Nanobody variants against a Streptomyces minor tail protein

Target, a minor tail protein from Streptomyces: MTFAPRLWVVGEVVSAAIMNQEIRDQFNSMFDVWTPYTPVWTSSGTNPNLGNGTVVARYMKVGRTCRVVVRQTMGSTTTYGTGAYLWTLPFTASSAATIDYLGSARLTGTDAWFGQCVASTGGTQFSPVFPASATNTRSATQSGTVPETLAAGHVLRMSLEYQTAT

Starting nanobody (both chains numbered sequentially): QVQLVESGGALVQPGGSLRLSCAASGFTLPISIMRWYRQAPGKEREWVAGIFIGLGITSYEDSVEGRFTISRDDARNTVYLQMNSLKPEDTAVYYCAALVLLSPRSRKEYWGQGTQVTVSS

The two are predicted to dock like this:
Amino acid sequence: MTFAPRLWVVGEVVSAAIMNQEIRDQFNSMFDVWTPYTPVWTSSGTNPNLGNGTVVARYMKVGRTCRVVVRQTMGSTTTYGTGAYLWTLPFTASSAATIDYLGSARLTGTDAWFGQCVASTGGTQFSPVFPASATNTRSATQSGTVPETLAAGHVLRMSLEYQTAT
Amino acid sequence: QVQLVESGGALVQPGGSLRLSCAASGFTLPISIMRWYRQAPGKEREWVAGIFIGLGITSYEDSVEGRFTISRDDARNTVYLQMNSLKPEDTAVYYCAALVLLSPRSRKEYWGQGTQVTVSS
């Protein structure tokens, strides 16, 4: 999973395969459609289950920079478990910079809610945070009841950019 | 040889305090979540508390919130459950569990053997 740029030395023979891998393929990755992945949805408590809901998630990775987008729509058989939620990242986040990562979140339910995604260094997951309720704007990690009680048809959109471990 | 080993279970009087420990060893992939569960005689196992590794976000079942605190020693791969203001209904075998994300699409949950907590006069 890694771009490992070669050290070029004087006089070495350069093949088409090397040029394609090291130059062409790297540039093509910037222009290709983003790669689908399936995040795992879980919680600090009883696991939720998407049931007949849908999740569409994609990432783009250039070097150690990864951008992730996720859209999840709750279905009529979706169960919400207990506790705070998390979703998996496509790649482990780097721990070298000791930086937490922030992104955006939006929940469209009965109301529309603005939030952030958070991920820690070295972690494999991220969580959305929102105002705790309509009357409490302090941030809280999303759950089945935060920022509002989830129901069928509610749509969660999340995005995040982070440095990967490789 | 993944292992979770709980310790600290004991007999304690109502209103007392107890600290449970769960030591994790043998994991080759990062643990994502540590959880405590409990199972009273004749009842189903129920979730008690959980912590996200890294961000440190904690959550609690309603009946223990304010009385129990989950925490982690970052250096030792050990999770604690500080239980205060204990009640007879807290009597149970307490289990530690770890969730490991094997890939973006799959997860595995590992369990300890449990430690007995008894709250009685």
């Amino acid at each position: 999973m890694t771009f490992a740029p070669r050290l070029w030395v004087v006089g070495e023979v350069v093949s088409a395969a090397i040029m394609n891998q090291e130059i062409r393929d790297q540039f093509n990755s910037m222009f290709d459609v983003w790669t689908p992945y399936t995040p795992v949805w879980t919680s600090s408590g009883t696991n939720p289950n998407l049931g007949n809901g849908t999740v569409v998630a994609r990432y783009m990775k250039v070097g150690r920079t990864c951008r992730v987008v996720v859209r999840q729509t709750m279905g009529s058989t979706t169960t919400y478990g207990t506790g705070a939620y998390l979703w998996t990242l496509p790649f482990t986040a780097s721990s070298a910079a000791t930086i937490d990562y922030l992104g955006s979140a939006r929940l469209t339910g009965t109301d529309a809610w603005f939030g952030q995604c958070v991920a820690s260094t070295g972690g494999t997951q991220f969580s959305p945070v929102f105002p705790a309720s309509a009357t409490n704007t302090r941030s809280a990690t999303q759950s089945g009841t935060v920022p509002e009680t989830l129901a069928a048809g509610h749509v969660l959109r999340m995005s995040l950019e982070y440095q990967t471990a490789t | 040889q993944v292992q979770l080993v709980e310790s600290g279970g004991a007999l304690v009087q109502p209103g007392g305090s107890l600290r449970l420990s769960c030591a994790a060893s043998g994991f080759t992939l990062p643990i994502s979540i540590m959880r405590w569960y409990r199972q009273a005689p004749g009842k189903e196992r129920e979730w008690v508390a959980g912590i996200f590794i890294g961000l440190g976000i904690t959550s609690y079942e309603d009946s223990v919130e304010g009385r129990f605190t989950i925490s982690r020693d970052d250096a030792r791969n050990t999770v604690y459950l500080q239980m205060n203001s204990l009640k007879p209904e807290d009597t149970a075998v307490y289990y530690c569990a770890a969730l490991v994300l094997l890939s973006p699409r799959s997860r595995k949950e590992y369990w300890g053997q449990g430690t007995q907590v008894t709250v009685s006069s």

Structures and binding changes were computed, not measured, and reflect how a model rated each variant's interface.

Trial 1 made the swap R107Y in CDR3, where Arg107 had rested on target Val40 and hydrogen-bonded to the backbone of Trp41. The variant came out behind the starting design in the prediction, so that design remained the parent sequence, the running best. No reliable pose emerged, but the long, rigid tyrosine may have fitted this spot poorly.

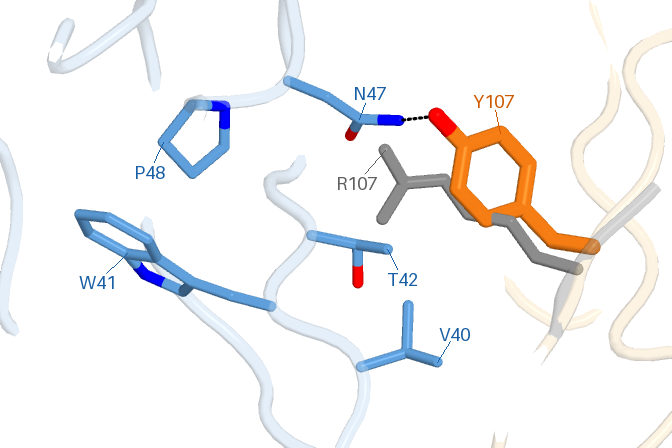
R107Y near target Val40 and Trp41, with the old side chain gray, the new one orange and target residues blue. Throughout, dashed lines are the polar contacts of just the one model drawn; the discussion ignores those that don't recur across predictions.

Trial 2 combined I33N, I53S and L101H, one in each CDR. Ile33 had lain against target Leu86, Ile53 had grazed Gln125, and Leu101 had leaned on Thr88. Predicted binding was far weaker, and the swaps were dropped. The complex could not be modelled with confidence. Replacing hydrophobic side chains with polar ones probably cost packing, though no single swap could be blamed.

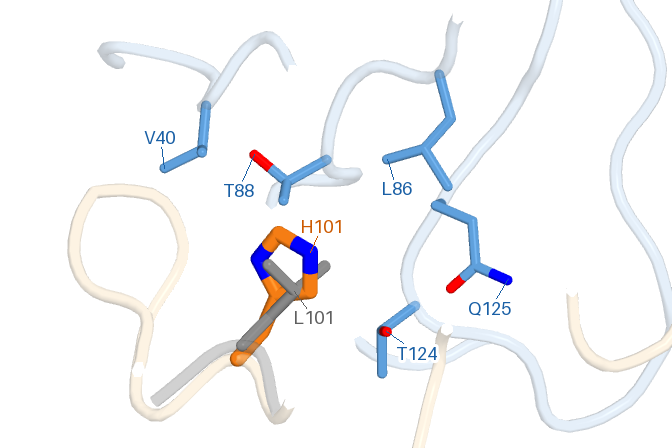
L101H overlaid on the parent's pose, near target Val40, Thr88 and Gln125.

Trial 3 paired I57T in CDR2 with R105K in CDR3. Ile57 had sat against target Thr141, and Arg105 against Thr38. The pair came out ahead in the prediction and entered the parent sequence. Thr57 kept the Thr141 contact, while Lys105 only brushed Thr38 and Val40. A small polar residue may have suited the target threonine, but either swap could have supplied the gain.

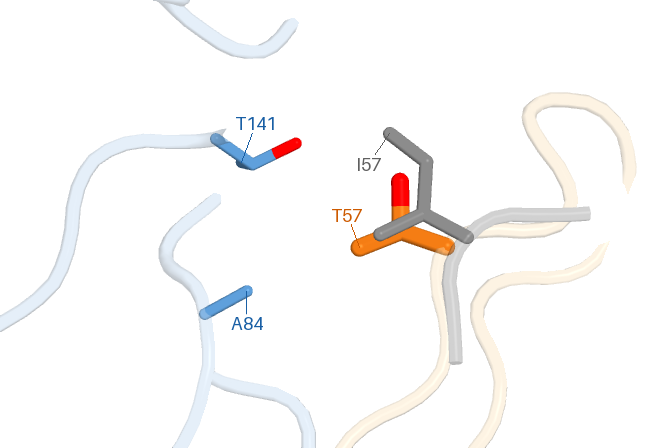
I57T beside target Ala84 and Thr141.

Trial 4 made F52Y in CDR2, where Phe52 had covered target Ser43, Ser44, Ala84, Tyr85 and Leu86. The variant was predicted to bind far more weakly and was set aside. Its pose was uncertain. Tyrosine adds only a hydroxyl, which suggested that this patch lacked either the room or a hydrogen-bond partner for it.

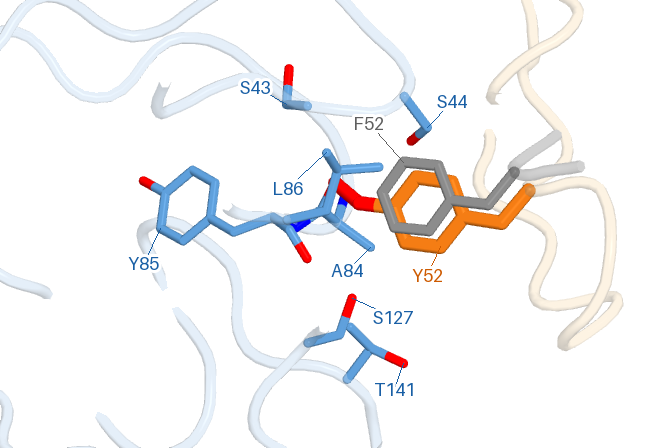
F52Y among target Ser44, Ala84, Tyr85 and Leu86.

Trial 5 joined S59G in CDR2 with L99D and S106R in CDR3. Ser59 had hydrogen-bonded to target Ser44 and the Ala84 backbone, Leu99 had packed against Thr42, and Ser106 had skimmed Val40. The set fell behind in the prediction and was not kept. Gly59 made only faint contact with target Ser44, as did Asp99 with Asn47, and Arg106 found no lasting partner. The lost hydrogen bonds and leucine packing were both plausible causes.

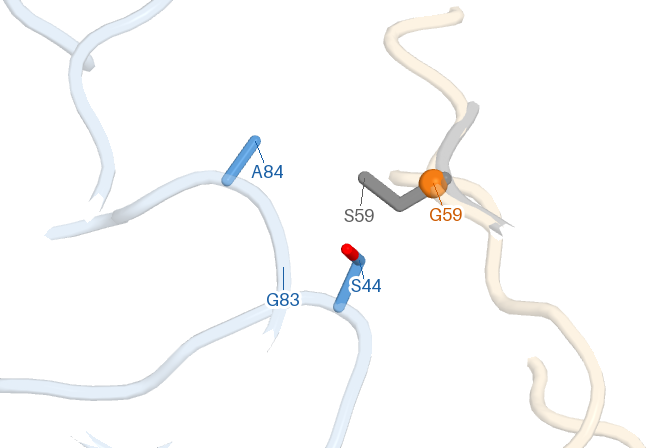
S59G beside target Ser44, Gly83 and Ala84.

Trial 6 made R35N and T57Q. Arg35 in CDR1 had hydrogen-bonded to target Asn47 and the backbones of Ser43 and Gly45, while Thr57 had touched Thr141. The prediction put the variant far behind, leaving the parent sequence unchanged. No dependable pose was found. Asparagine was probably too short to reach the arginine's partners, although Gln57 may have contributed.

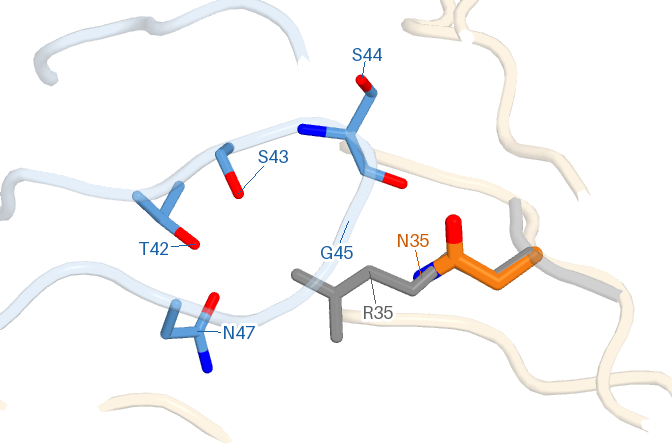
R35N overlaid on the parent's pose, near target Ser43, Gly45 and Asn47.

Trial 7 tested L101M at the CDR3 leucine that had rested on target Thr88. It came out about level in the prediction, and leucine stayed. Met101 reached target Val40 and Gln125 as well as Thr88. Elsewhere, binder Trp47 picked up target Gly83, and binder Phe52 lost Ser43. The wider reach may have been offset by the cost of ordering a flexible side chain.

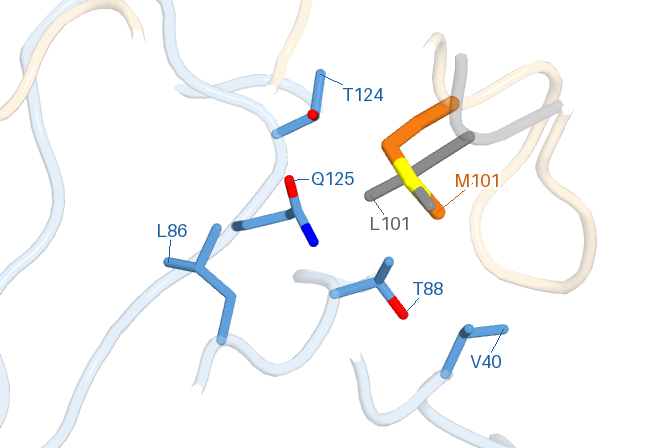
L101M among target Val40, Thr88 and Gln125.

Trial 8 combined G50D, S59I and R107N. In CDR2, Gly50 had lightly touched target Ser44, and Ser59 had hydrogen-bonded to Ser44 and the Ala84 backbone. Arg107 had engaged target Val40 and the Trp41 backbone. Much weaker binding was predicted, and the set was discarded. The model could not settle on a pose. A crowded charge at position 50, the missing serine hydroxyl or the shorter reach at 107 could each have mattered.

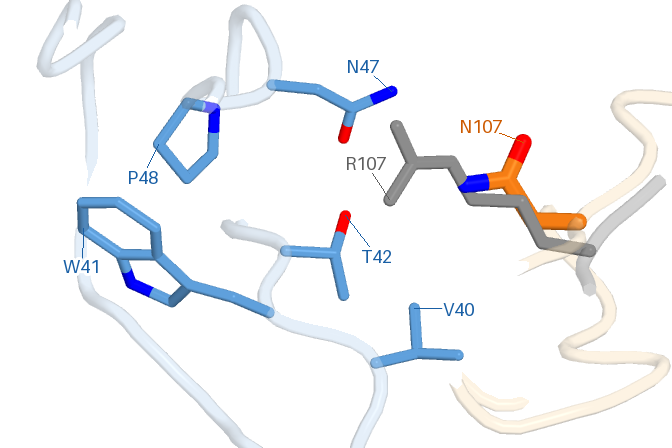
R107N overlaid on the parent's pose, near target Val40 and Trp41.

Trial 9 made L101I, again replacing the leucine on target Thr88. This variant was predicted to bind more tightly and became the parent sequence. Ile101 packed against target Thr88, Thr124 and Gln125. Binder Trp47 gained target Gly83 and binder Arg107 gained Thr42, while Phe52 lost Ser43. Isoleucine, branched near the backbone and stiffer than methionine, may have filled this patch at less cost in flexibility.

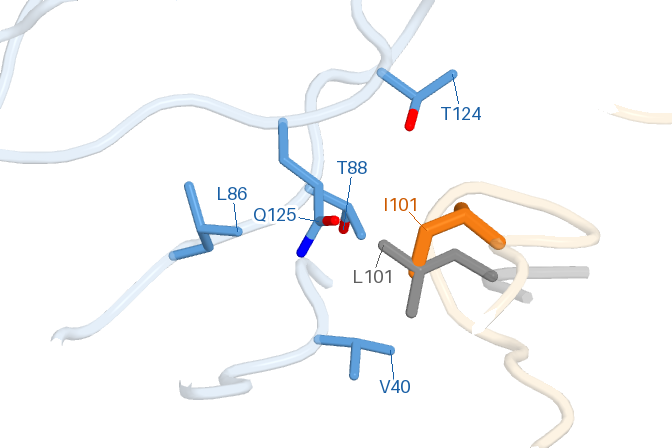
L101I among target Thr88, Thr124 and Gln125.

Trial 10 paired S32K in CDR1 with G54P in CDR2. Ser32 had hydrogen-bonded to target Gln125, and Gly54 had just reached Ser120. The pair came out far behind in the prediction and was dropped. With no trustworthy pose, the cause stayed open: proline may have distorted the loop, or lysine may have placed a charge where it had no partner.

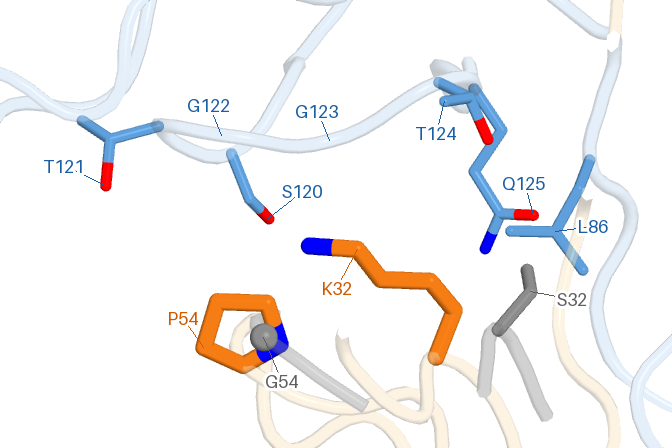
S32K and G54P near target Ser120, Thr124 and Gln125.

Trial 11 made F52H, changing the ring that had lain over target Ser44, Ala84, Tyr85 and Leu86. Binding was predicted to be far weaker, so phenylalanine stayed. The variant could not be placed reliably. Like tyrosine, histidine probably brought unwelcome polarity to a patch lined by alanine and leucine.

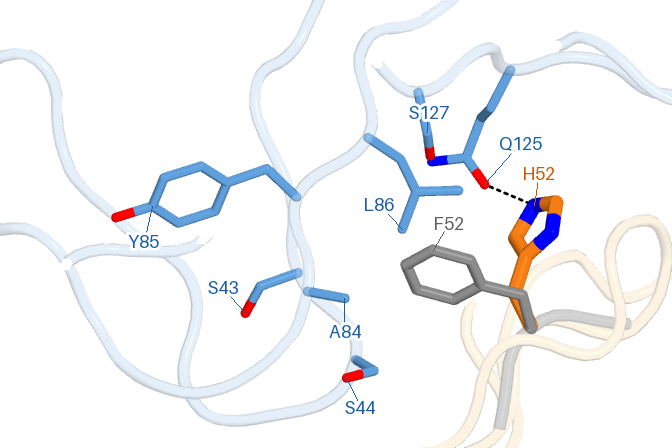
F52H among target Ser44, Ala84, Tyr85 and Leu86.

Trial 12 tested I33F in CDR1, where Ile33 had pressed on target Leu86. It finished far behind the parent sequence in the prediction and was not kept. Its binding mode was unresolved. Since both residues are hydrophobic, the bulk and shape of the ring were the likely problem.

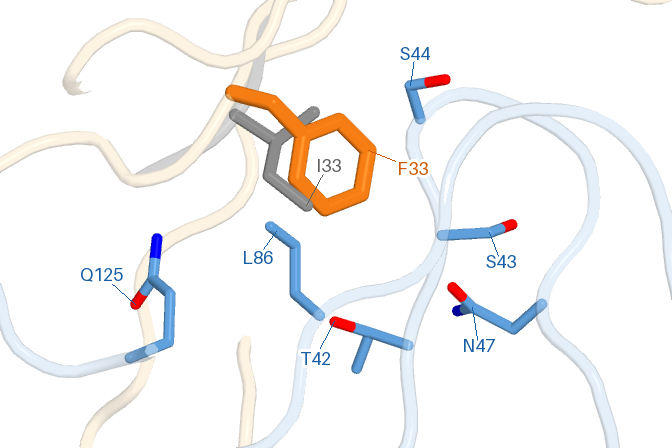
I33F near target Ser43, Ser44 and Leu86.

Trial 13 made S32F, removing the hydroxyl that had bonded to target Gln125. Predicted binding was essentially unchanged, and serine was retained. Phe32 lay against target Leu86, Thr88 and Gln125, and its backbone bonded to Gln125. Binder Arg35, Phe52 and Gly54 also gained contacts, but Ile101 lost its hold on target Thr88, Thr124 and Gln125. Positions 32 and 101 appeared to compete for the same surface.

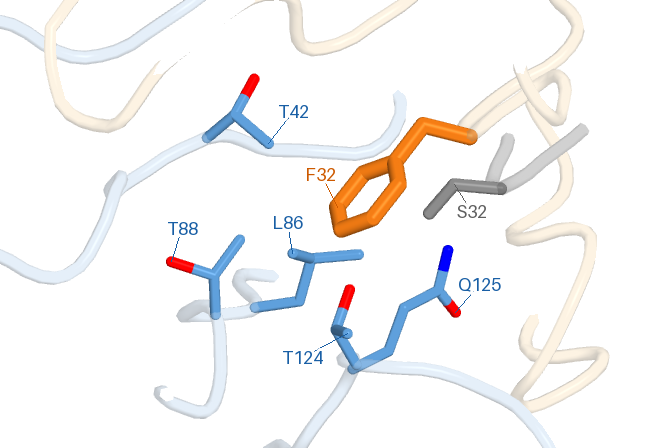
S32F among target Leu86, Thr88 and Gln125.

Trial 14 combined S32G and F52V. Ser32 had bonded to target Gln125, and Phe52 had spanned Ser44, Ala84, Tyr85 and Leu86. The variant was predicted to bind more weakly and was set aside. Gly32 scarcely met target Gln125, and Val52 held only Leu86. Valine was probably too small for the patch, though the lost serine bond may also have counted.

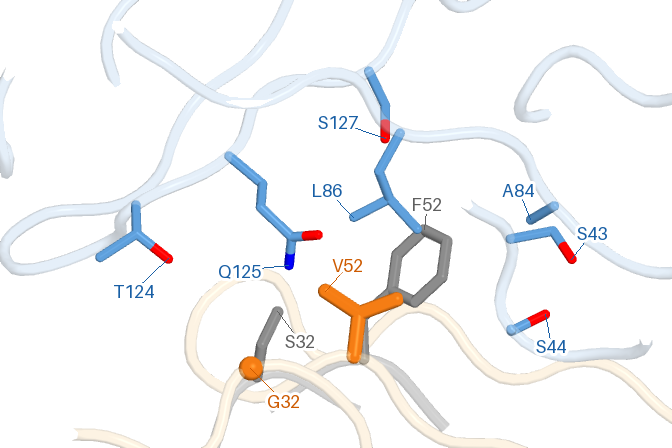
F52V and S32G near target Ser44, Ala84, Leu86 and Gln125.

Trial 15 made K105S in CDR3, where the lysine had only glanced off target Thr38 and Val40. The swap came out ahead in the prediction and was carried forward. Ser105 settled against target Thr38, binder Arg35 added packing with Gly45, and binder Arg107 lost Thr42. A short side chain may have sat more comfortably here than a long, loosely engaged one.

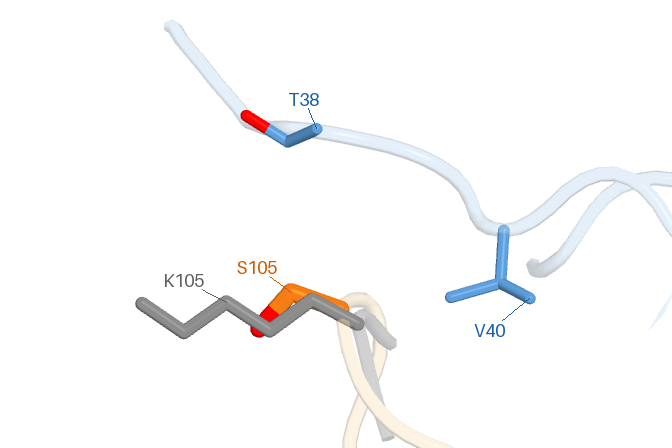
K105S beside target Thr38 and Val40.

Trial 16 brought together F52L, I101L and R107H. Phe52 had covered target Ser44, Ala84, Tyr85 and Leu86, Ile101 had touched Thr88 and Gln125, and Arg107 had lain on Val40 and Asn47. Tighter binding was predicted, and all three swaps were kept. Leu52 retained target Ser44, Ala84 and Leu86, Leu101 met Val40, Thr88 and Thr124, and His107 stayed on Val40. Binder Ile33 gained target Ser43 and Ser44, and the Ile53 backbone bonded to Gln125, while binder Arg35, Leu55 and Leu99 each lost some packing. The loops may have reseated around the smaller, still nonpolar Leu52, but no swap could be credited alone.

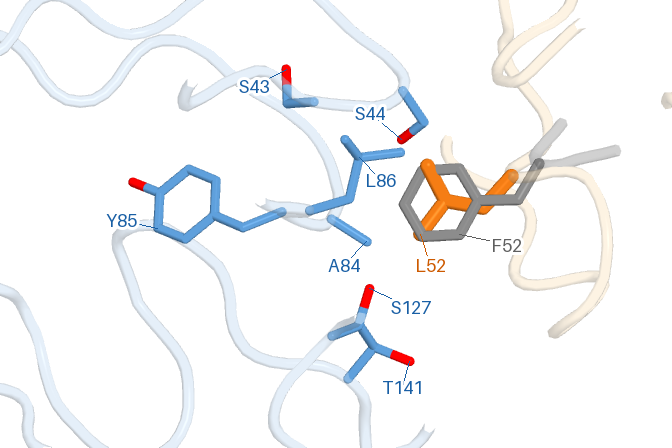
F52L among target Ser44, Ala84 and Leu86.

That variant was the best overall and came out far ahead of the start in the prediction. Its net changes were F52L, I57T, R105S and R107H.

Final sequence: QVQLVESGGALVQPGGSLRLSCAASGFTLPISIMRWYRQAPGKEREWVAGILIGLGTTSYEDSVEGRFTISRDDARNTVYLQMNSLKPEDTAVYYCAALVLLSPSSHKEYWGQGTQVTVSS

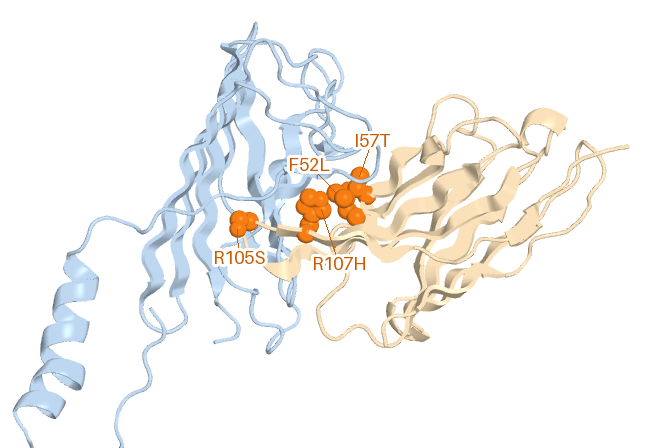
The final complex, with the target pale blue, the binder pale orange and side chains that differ from the start as orange spheres.

Overall, the predictions favored hydrogen bonds to the target stretch from Thr42 to Asn47, next to closely fitted nonpolar packing around target Leu86. Binder Arg35 and Ser59 supplied those bonds, and framework Trp47, never varied, bonded to and covered the same loop. The packing called for an aliphatic residue such as isoleucine at binder position 33 and for phenylalanine or leucine at 52. At 101, over target Thr88, isoleucine led as a single swap, while leucine served in the best combination.

Around that core, the favored binder had small hydroxyl-bearing residues: Ser32 at target Gln125, Thr57 at Thr141 and Ser105 at Thr38. The backbone of binder Pro104 bonded to target Val40 and Thr88, and arginine or histidine at 107 covered Val40. The predictions argued against polar rings at 52, phenylalanine at 33 and tyrosine at 107. Shortening Arg35, replacing Ser59, or introducing Asp50, Asp99 or Pro54 also looked unfavorable, though these were seen only alongside other swaps.